# A helical minibinder against a YheO-like PAS domain protein

The target is a bacterial YheO-like PAS domain protein, and the chain considered here may be only one domain of the full protein.

Target sequence: MNQTMLKQYSVLVEFLGKTLGPDYEVALHDIGDYTNSIVAIANGHISGRTIGAPMTNLGLNVISDKSYKNKDYKLNYNGVSKDQRILRSSTMFIKDENEELVGMLCINFDDKRYVDITNQILKLCHPDELIEQNSTYESVSSIAAEAESFSGSITEVTTNALKKISSDNNIPIDRLTQDERLHIVDILNQKGIFMLKGAVSEVAKQLHCSEPSIYRYLSKLNKVKED

The binding site combines loops with one face of a helix. The target's loops present the acidic D33, the aromatic Y34 and a small nonpolar surface at A53 and P54. Its helix presents L60 among the polar residues N57, N61 and S64. The binder is a helical miniprotein of 87 residues.

Starting sequence: GRAALEARRDRLERELIALAKAAMAVYRQQDDGSLPVDDDEFNDLQLEALRRALAIPGTKQDKLDAVKREINRVKRQIREVEARLAQ

Folding the sequences together gives this model.
């Protein structure tokens, strides 16, 4: 980023930070040094970042795949605060006259105060008895949905993992060799899938092998690891 | 050949991004509650770079300084390849 752009965008960061207030973090990234990319920041307490902080994962992905060439910004995606709350994040891509990326202006909105106010309003409009009843109904509904999601989740997680493994390794899942099955079981084991009740049965089903075969693959993996 | 130089440049660019992601992860460790290893955000090359960065002895700053030295090395190699491609 040239000095004129840096000066103007640094003023914009200060202006927006003061105008929008303390729930909005505004950060300017220069892409010249990925490890020290923040060159201006307002309300950095939200993420805990200061000047000299590194480029974000989003920023590095955008640089790597050059997706900035198709867009001028990305809006309202999930960011993470210092205390691990979800932020409403947006990034504007700063480009030179050749449409090459030179910087990023990021805005991170922390909605915690607004959520707190909303909850207080809810309590005033809905007495504790009504709120408790709604919470109990939502909890029961959430438990039932979670239970069904858990059962479908084992199948879905296994299927998605197999699809990814098939794509990443060019392995057709419908005709697997023993070495390919061992590789798939290794990946699934590393992801902790076999800690789930019923996972061995589900993996055996989808790999078209027996449960004893899955246990033999797991045994081989432990033996290789010891070597 | 030109194709070999372009392939080398592309490999170096992927290494540069992997080192930058490793530096980002070391910097953000514990502050945002994320694990240093996240399969959804890191590919195998990037995870290897992160593992090496975390294994560097010393403080967080010592690790970041070491990764930055590696980044500067790769940047110099990219400039060398780009200079040859311009000829």
């Amino acid at each position: 980023m040239n000095q004129t752009m840096l000066k103007q965008y640094s003023v914009l960061v200060e202006f927006l930070g003061k105008t929008l207030g303390p729930d909005y973090e505004v950060a300017l990234h220069d892409i010249g040094d990925y490890t020290n990319s923040i060159v201006a920041i307002a309300n950095g307490h939200i993420s805990g970042r200061t000047i000299g902080a590194p480029m974000t994962n989003l920023g590095l992905n955008v640089i790597s795949d050059k997706s900035y060439k198709n867009k001028d910004y990305k809006l309202n995606y999930n960011g993470v605060s210092k205390d691990q709350r979800i932020l409403r994040s947006s990034t504007m891509f700063i480009k030179d006259e050749n449409e090459e990326l030179v910087g990023m202006l990021c805005i991170n909105f922390d909605d915690k105060r607004y959520v707190d106010i909303t909850n207080q309003i809810l309590k005033l409009c809905h007495p504790d008895e009504l709120i408790e009843q709604n919470s109990t109904y939502e909890s029961v509904s959430s438990i039932a949905a979670e239970a069904e999601s858990f059962s479908g989740s084992i199948t879905e997680v296994t299927t998605n993992a197999l699809k990814k493994i098939s794509s990443d390794n060019n392995i057709p899942i419908d005709r697997l060799t023993q070495d390919e099955r061992l590789h798939i079981v290794d990946i699934l084991n590393q992801k902790g899938i076999f800690m789930l009740k019923g996972a061995v049965s589900e993996v055996a089903k989808q790999l078209h092998c027996s449960e004893p075969s899955i246990y033999r693959y797991l045994s081989k993996l432990n033996k290789v690891k010891e070597d | 050949g030109r194709a070999a130089l372009e392939a080398r440049r592309d490999r170096l660019e992927r290494e540069l991004i992997a080192l930058a992601k490793a530096a980002m992860a070391v910097y953000r460790q514990q502050d945002d509650g994320s694990l240093p290893v996240d399969d959804d955000e890191f590919n195998d090359l990037q995870l290897e770079a992160l593992r090496r960065a975390l294994a560097i002895p010393g403080t967080k700053q010592d690790k970041l300084d070491a990764v930055k030295r590696e980044i500067n090395r790769v940047k110099r190699q990219i400039r060398e390849v780009e200079a040859r491609l311009a000829q």

Helix 1 of the binder supplies most of the starting interface. Its L16 and A20 lie against target Y34, and I17 meets target S64. Binder A20 and K21 both touch target L60, while M24 and Y27 continue the contact toward target N57 and P54. Binder E41 in helix 2 also touches target N57, and K68 and K75 in helix 4 make polar contacts with the target loop around D33.

All structures and binding effects described here are computed from modelled complexes, and none has been measured. Each variant is made from, and compared with, the best design so far, called the template.

## Y to T at position 27

Binder Y27, in helix 1, rests against target A53 and P54. The mutation replaces its aromatic side chain with a short, branched one that also bears a hydroxyl group.

Carrying threonine here, the binder is predicted to bind worse than the template, so the tyrosine stays. The variant cannot be placed on the target reliably, which leaves its contacts unknown. Aromatic rings often stack well against proline, and threonine is probably too small to cover the same surface.

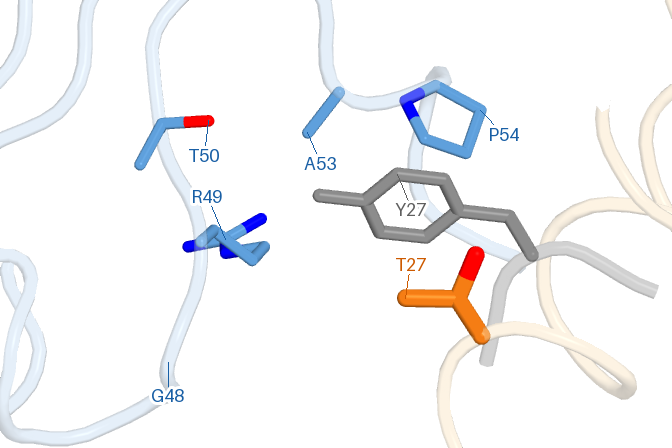
Y to T at position 27, with the old side chain in gray, the new one in orange and target residues including R49, A53 and P54 in blue. Each close-up shows one of several predicted models, with close polar atoms joined by dashes; only those that persist from model to model count as bonds in the text.

## Y to H at position 27

Histidine offers a smaller, more polar ring in place of the tyrosine that covers target A53 and P54.

In this model, the mutation appears to leave the binder worse at binding the target, and Y27 is again retained. Here too the binding mode is uncertain. Taken with the threonine result, the outcome suggests that neither a hydroxyl nor a ring is enough by itself, and that the broad face of tyrosine suits this nonpolar patch.

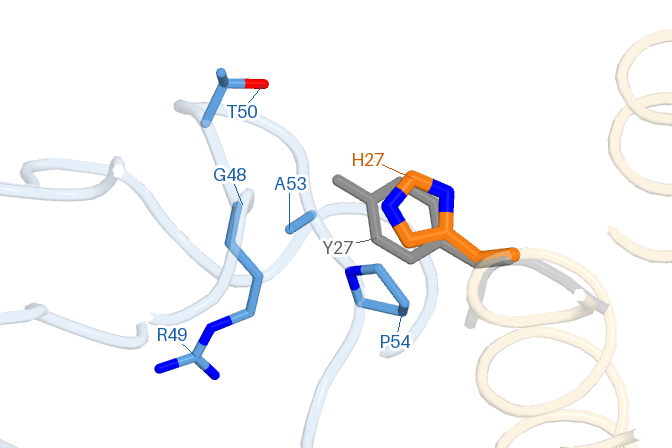
Y to H at position 27 near target R49, A53 and P54, with the variant laid onto the template's pose.

## A to Y at position 23

Binder A23 lies one helical turn before Y27, and its methyl group only grazes target T35. Tyrosine extends much farther from the helix.

Benchmarked against the template, this variant ranks far higher for predicted binding and becomes the new template. Y23 lies against target T35 and P54, and the binder shifts on the site. Binder K68 also comes to rest on target T35, giving up a hydrogen bond to target N36. The likely source of the gain is that the ring fills space left empty by alanine, bridging two target loops that are distant in sequence.

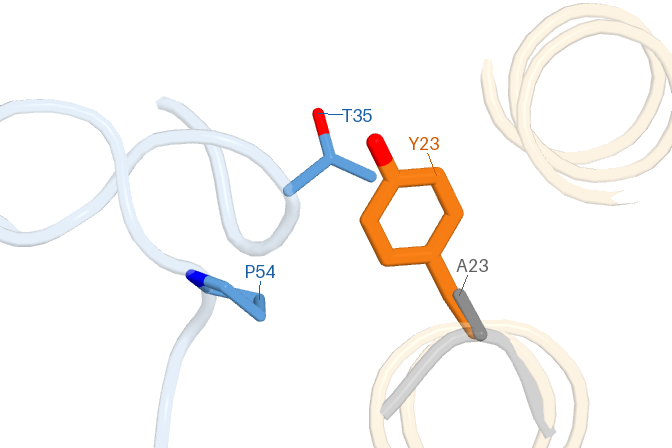
A to Y at position 23 beside target T35 and P54, with the old binder laid onto the new pose.

## M to Q at position 24

In the template, which now carries Y23, binder M24 in helix 1 touches target N57. Glutamine has a similar length but ends in a polar amide.

The mutation does essentially nothing to predicted binding, and M24 is kept. Q24 settles against target P54 as the pose adjusts. Binder R28 gains contact with target R49 and a hydrogen bond to the backbone of target V80. Meanwhile, binder K21 trades its hydrogen bond to target N57 for simple packing, and binder E41 loses its hold on the same residue. These gains and losses may roughly cancel.

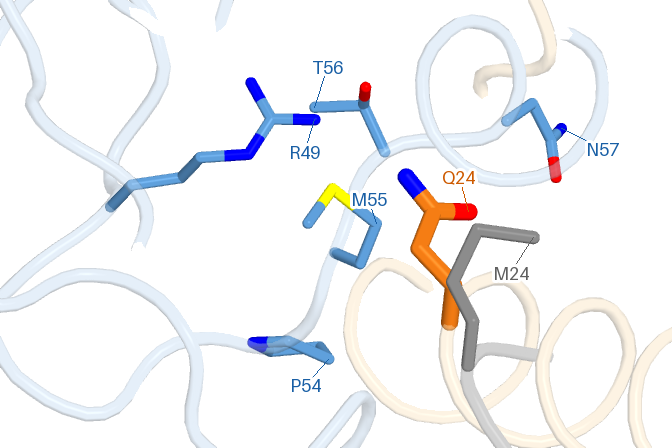
M to Q at position 24, shown with target R49 and the stretch from P54 to N57.

## M to E at position 24

This mutation puts a negative charge in place of the same methionine, beside target N57.

Predicted affinity for the target is about unchanged, and the template stands. E24 forms a salt bridge with target R49 and touches target T56, but in the shifted pose binder I17 parts from target L60, and binder E41 no longer lies against target N57. The ion pair may only repay the lost packing and the cost of drawing a carboxylate out of water. Position 24 seems to tolerate flexible side chains of quite different polarity.

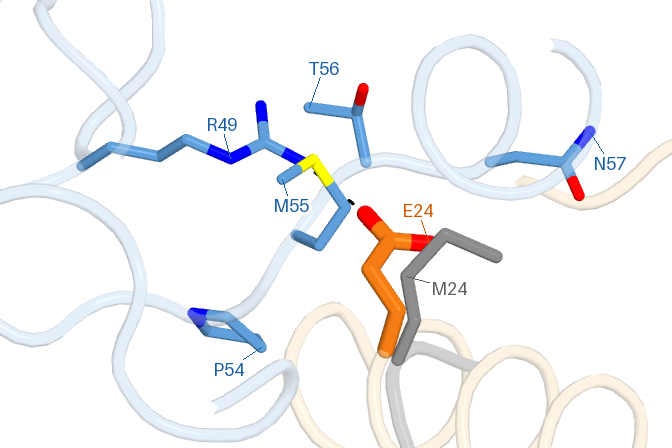
M to E at position 24, with target residues including R49, T56 and N57.

## Q to W at position 30

Binder Q30 sits in the loop after helix 1, in marginal contact with target Q84. Tryptophan introduces a large aromatic surface there.

The predicted effect on binding is neutral, and the mutation is not carried forward. W30 does lie against target V80 and Q84, while the pose moves and binder E41 loses its packing against target N57. Added contact at the rim of an interface may be worth little, particularly if a mobile loop must be ordered to make it.

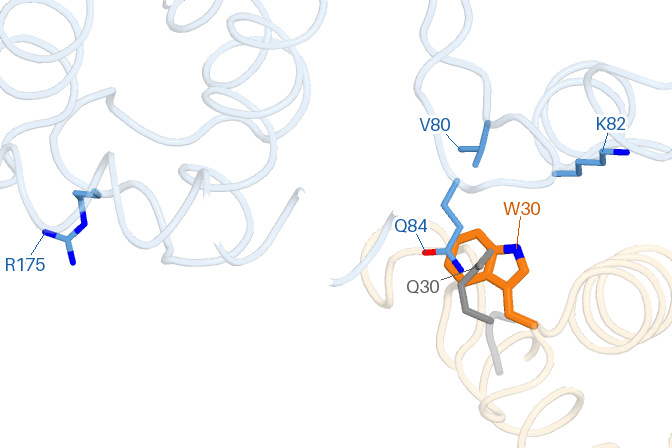
Q to W at position 30, with target V80, K82, Q84 and R175.

## K to L at position 68

From helix 4, binder K68 forms a salt bridge with target D33, and it both touches and hydrogen-bonds to target T35. Leucine offers hydrocarbon with no charged tip.

With leucine at this position, the binder is expected to bind less well than the template, which keeps K68. L68 still meets target T35 in a shifted pose, but the salt bridge and hydrogen bond are gone. The likely inference is that nonpolar contact alone cannot replace an amino group beside this acidic, polar loop.

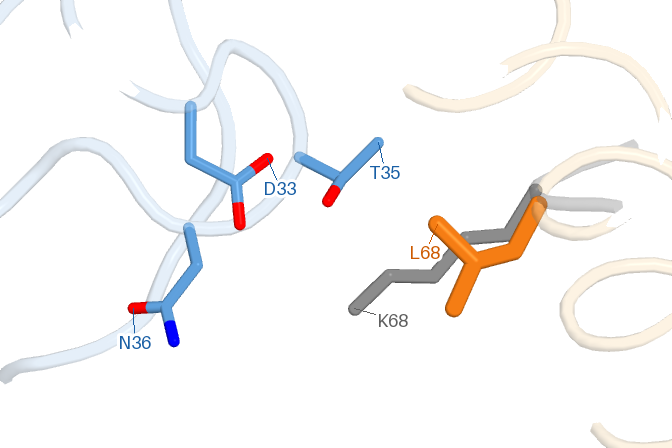
K to L at position 68, with target D33, T35 and N36.

## L to F at position 16

Binder L16, in helix 1, sits against the ring of target Y34. Phenylalanine is also hydrophobic, but larger and flatter.

In the model, this mutation leaves the binder far worse at binding the target, and L16 remains. F16 still touches target Y34, yet the binder moves, separating its A20 from target Y34 and its I17 from target L60. The bulkier ring probably props the helix away from the surface. A mutation can thus preserve its own contact while costing its neighbors theirs.

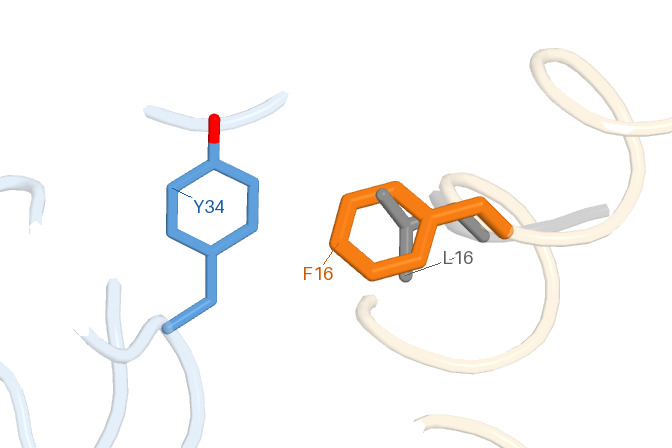
L to F at position 16, beside target Y34.

## D to E at position 38

Binder D38, in helix 2, is hydrogen-bonded to target S213. Glutamate keeps the charge and adds a methylene group.

Set against the template, the variant ranks about equally for computed binding, so D38 is retained. E38 finds no lasting partner on the target, and as the pose shifts, binder E41 loses its hydrogen bond to target N57. These bonds apparently contribute little, perhaps because water can satisfy the same groups about as well.

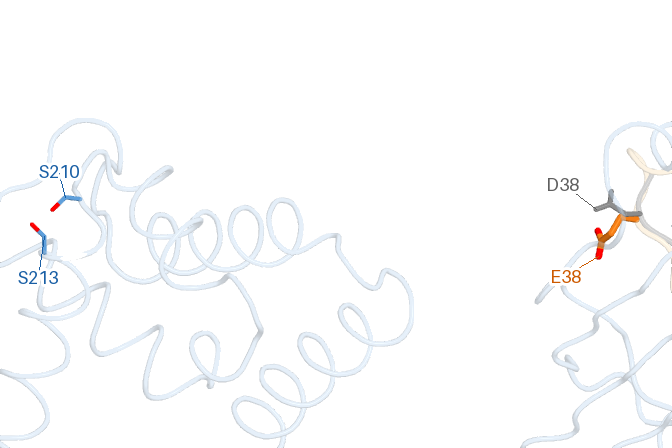
D to E at position 38, with target S210 and S213.

## Y to W at position 23

Binder Y23 spans target T35 and P54. Tryptophan replaces its phenol with a wider, fused ring system.

The effect of this mutation is to reduce predicted binding sharply, and Y23 stays. W23 reaches the same target residues, but the binder as a whole adopts a different pose. The indole probably cannot fit between the loops without displacing the helix. With alanine apparently too small and tryptophan too wide, this position seems to select for size and shape.

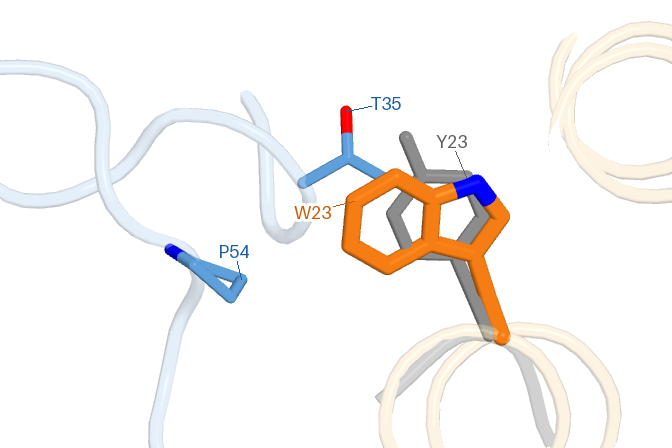
Y to W at position 23 beside target T35 and P54, with the old binder laid onto the new pose.

## K to Y at position 21

Binder K21, in helix 1, lies across target L60 and hydrogen-bonds to target N57 and N61. Tyrosine also combines a nonpolar body with a polar tip, but it is rigid and uncharged.

Modelled affinity after this mutation is greatly reduced, and the template keeps K21. Y21 preserves the hydrogen bonds and the contact with target L60, and it also presses on target N57. However, binder I17 leaves target L60 and S64 for target Y34. Accommodating the ring seems to disturb the seating of helix 1, and the loss of charge may also contribute.

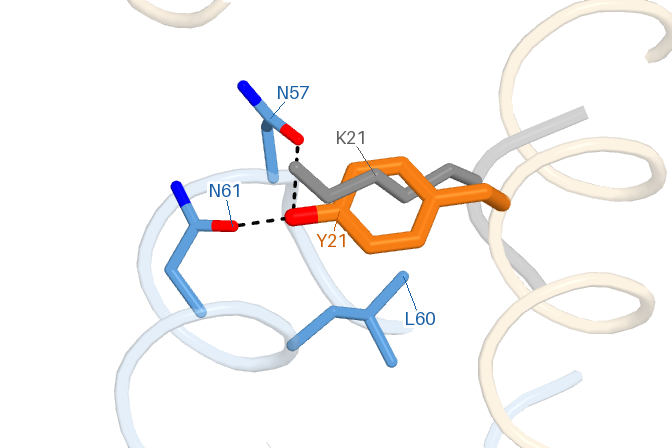
K to Y at position 21, with target N57, L60 and N61.

## R to D at position 28

Binder R28, near the end of helix 1, lies close to target R49, which is also positively charged. Aspartate shortens the side chain and reverses its charge.

The predicted outlook for binding is positive, and this variant becomes the template, carrying both Y23 and D28. D28 forms a salt bridge with target R49, while the pose shifts and binder E41 ceases to lie against target N57. The gain probably comes from exchanging repulsion for attraction. That could also explain why E24 brings no benefit: it pairs with the same target arginine but leaves binder R28 in place.

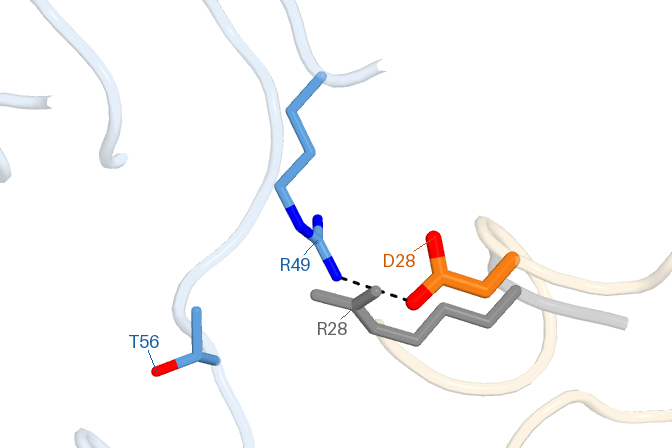
R to D at position 28, with target R49 and T56.

## L to P at position 16

In the new template, binder L16 still rests on target Y34. Proline has a compact side chain that closes back onto the backbone.

Carrying proline, the binder is predicted to bind more weakly than the template, and leucine is kept. The pose shifts, and P16 hardly reaches target Y34. Proline also lacks the backbone NH used in helical hydrogen bonding, so it may distort helix 1. Together with the phenylalanine result, this points to a preference for a medium-sized aliphatic residue that sits comfortably in a helix.

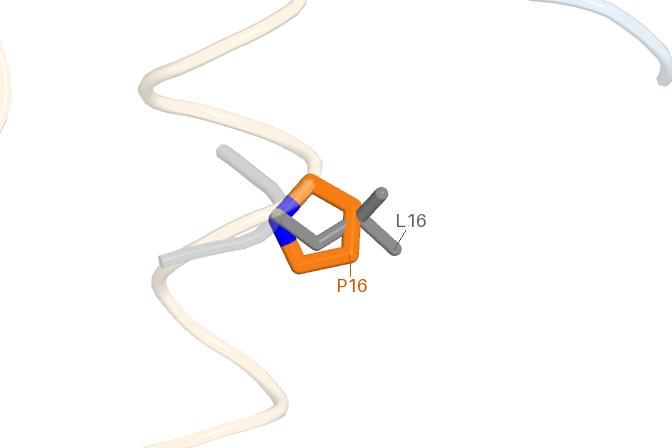
L to P at position 16, with the old binder laid onto the new pose and no target residue near enough to be drawn.

## K to L at position 68, with D28 present

The leucine mutation is now made in a template where binder K68 touches target T35 but shows no salt bridge to target D33.

In this model, the mutation again appears to weaken binding, and K68 stays. L68 keeps the contact with target T35, so the contacts do not explain the result. One possibility, consistent with both templates, is that lysine benefits from the negative charge of target D33 even without a close ion pair.

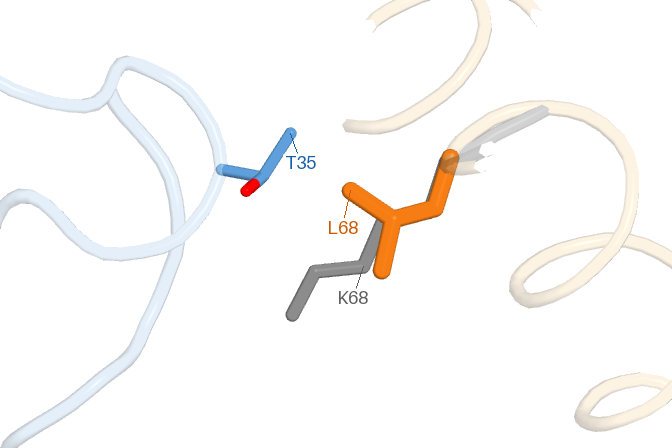
K to L at position 68 beside target T35, with the old binder laid onto the new pose.

## D to V at position 39

Binder D39 lies within a run of acidic residues in helix 2 and has no persistent contact with the target. Valine replaces its carboxylate with a small nonpolar group.

Compared with the template, the variant ranks higher for predicted binding and is adopted. V39 has no stable target partner either, but the pose shifts, and the neighboring binder D40 now lies against target R216 and forms a salt bridge with it. The benefit is probably indirect: removing a charge from the acidic run may let this part of helix 2 settle where D40 can reach the arginine.

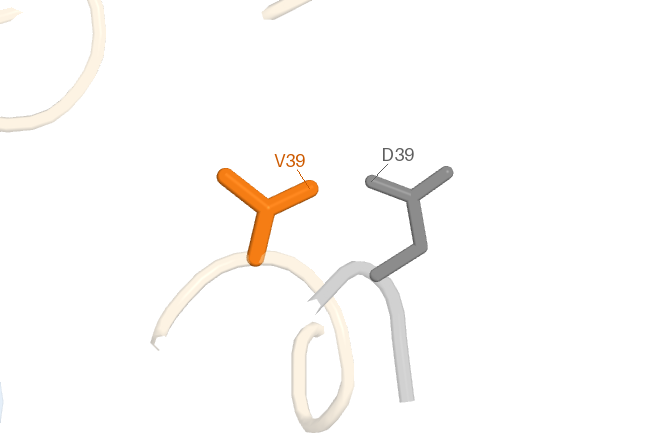
D to V at position 39, with the old binder laid onto the new pose and no target residue near enough to be drawn.

## The design with Y23, D28 and V39

The best design of the series combines A to Y at position 23, R to D at position 28 and D to V at position 39. It ranks far above the starting design for predicted binding, and its interface is modelled with confidence.

Final sequence: GRAALEARRDRLERELIALAKAYMAVYDQQDDGSLPVDVDEFNDLQLEALRRALAIPGTKQDKLDAVKREINRVKRQIREVEARLAQ

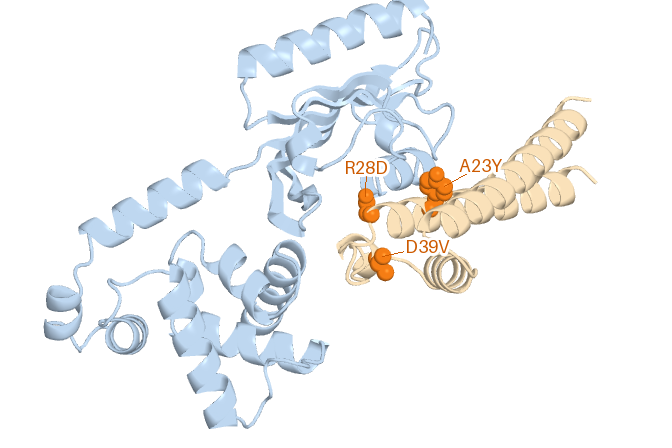
The whole final complex, with the target in pale blue, the binder in pale orange and the mutated side chains Y23, D28 and V39 as orange spheres.

## What this target wants from a binder

The predictions favor a closely seated helix 1. Leucine at binder position 16 suits target Y34, while I17 and A20, neither varied here, extend the contact to target S64 and L60. Lysine at position 21 suits target N57, L60 and N61. Tyrosines at positions 23 and 27 cover target T35, A53 and P54, with Y23 giving the largest predicted gain.

Around this core, the predictions favor complementary charges: aspartate at binder position 28 for target R49, lysine at 68 near target D33, and valine at 39, which appears to help binder D40 pair with target R216. Positions 24, 30 and 38 are indifferent to the mutations tried.

The models argue against larger rings at positions 16, 21 and 23, proline at 16, smaller side chains at 27, a positive charge at 28 and leucine at 68. The heaviest predicted losses come from bulky residues that keep their local contacts but move the rest of the binder.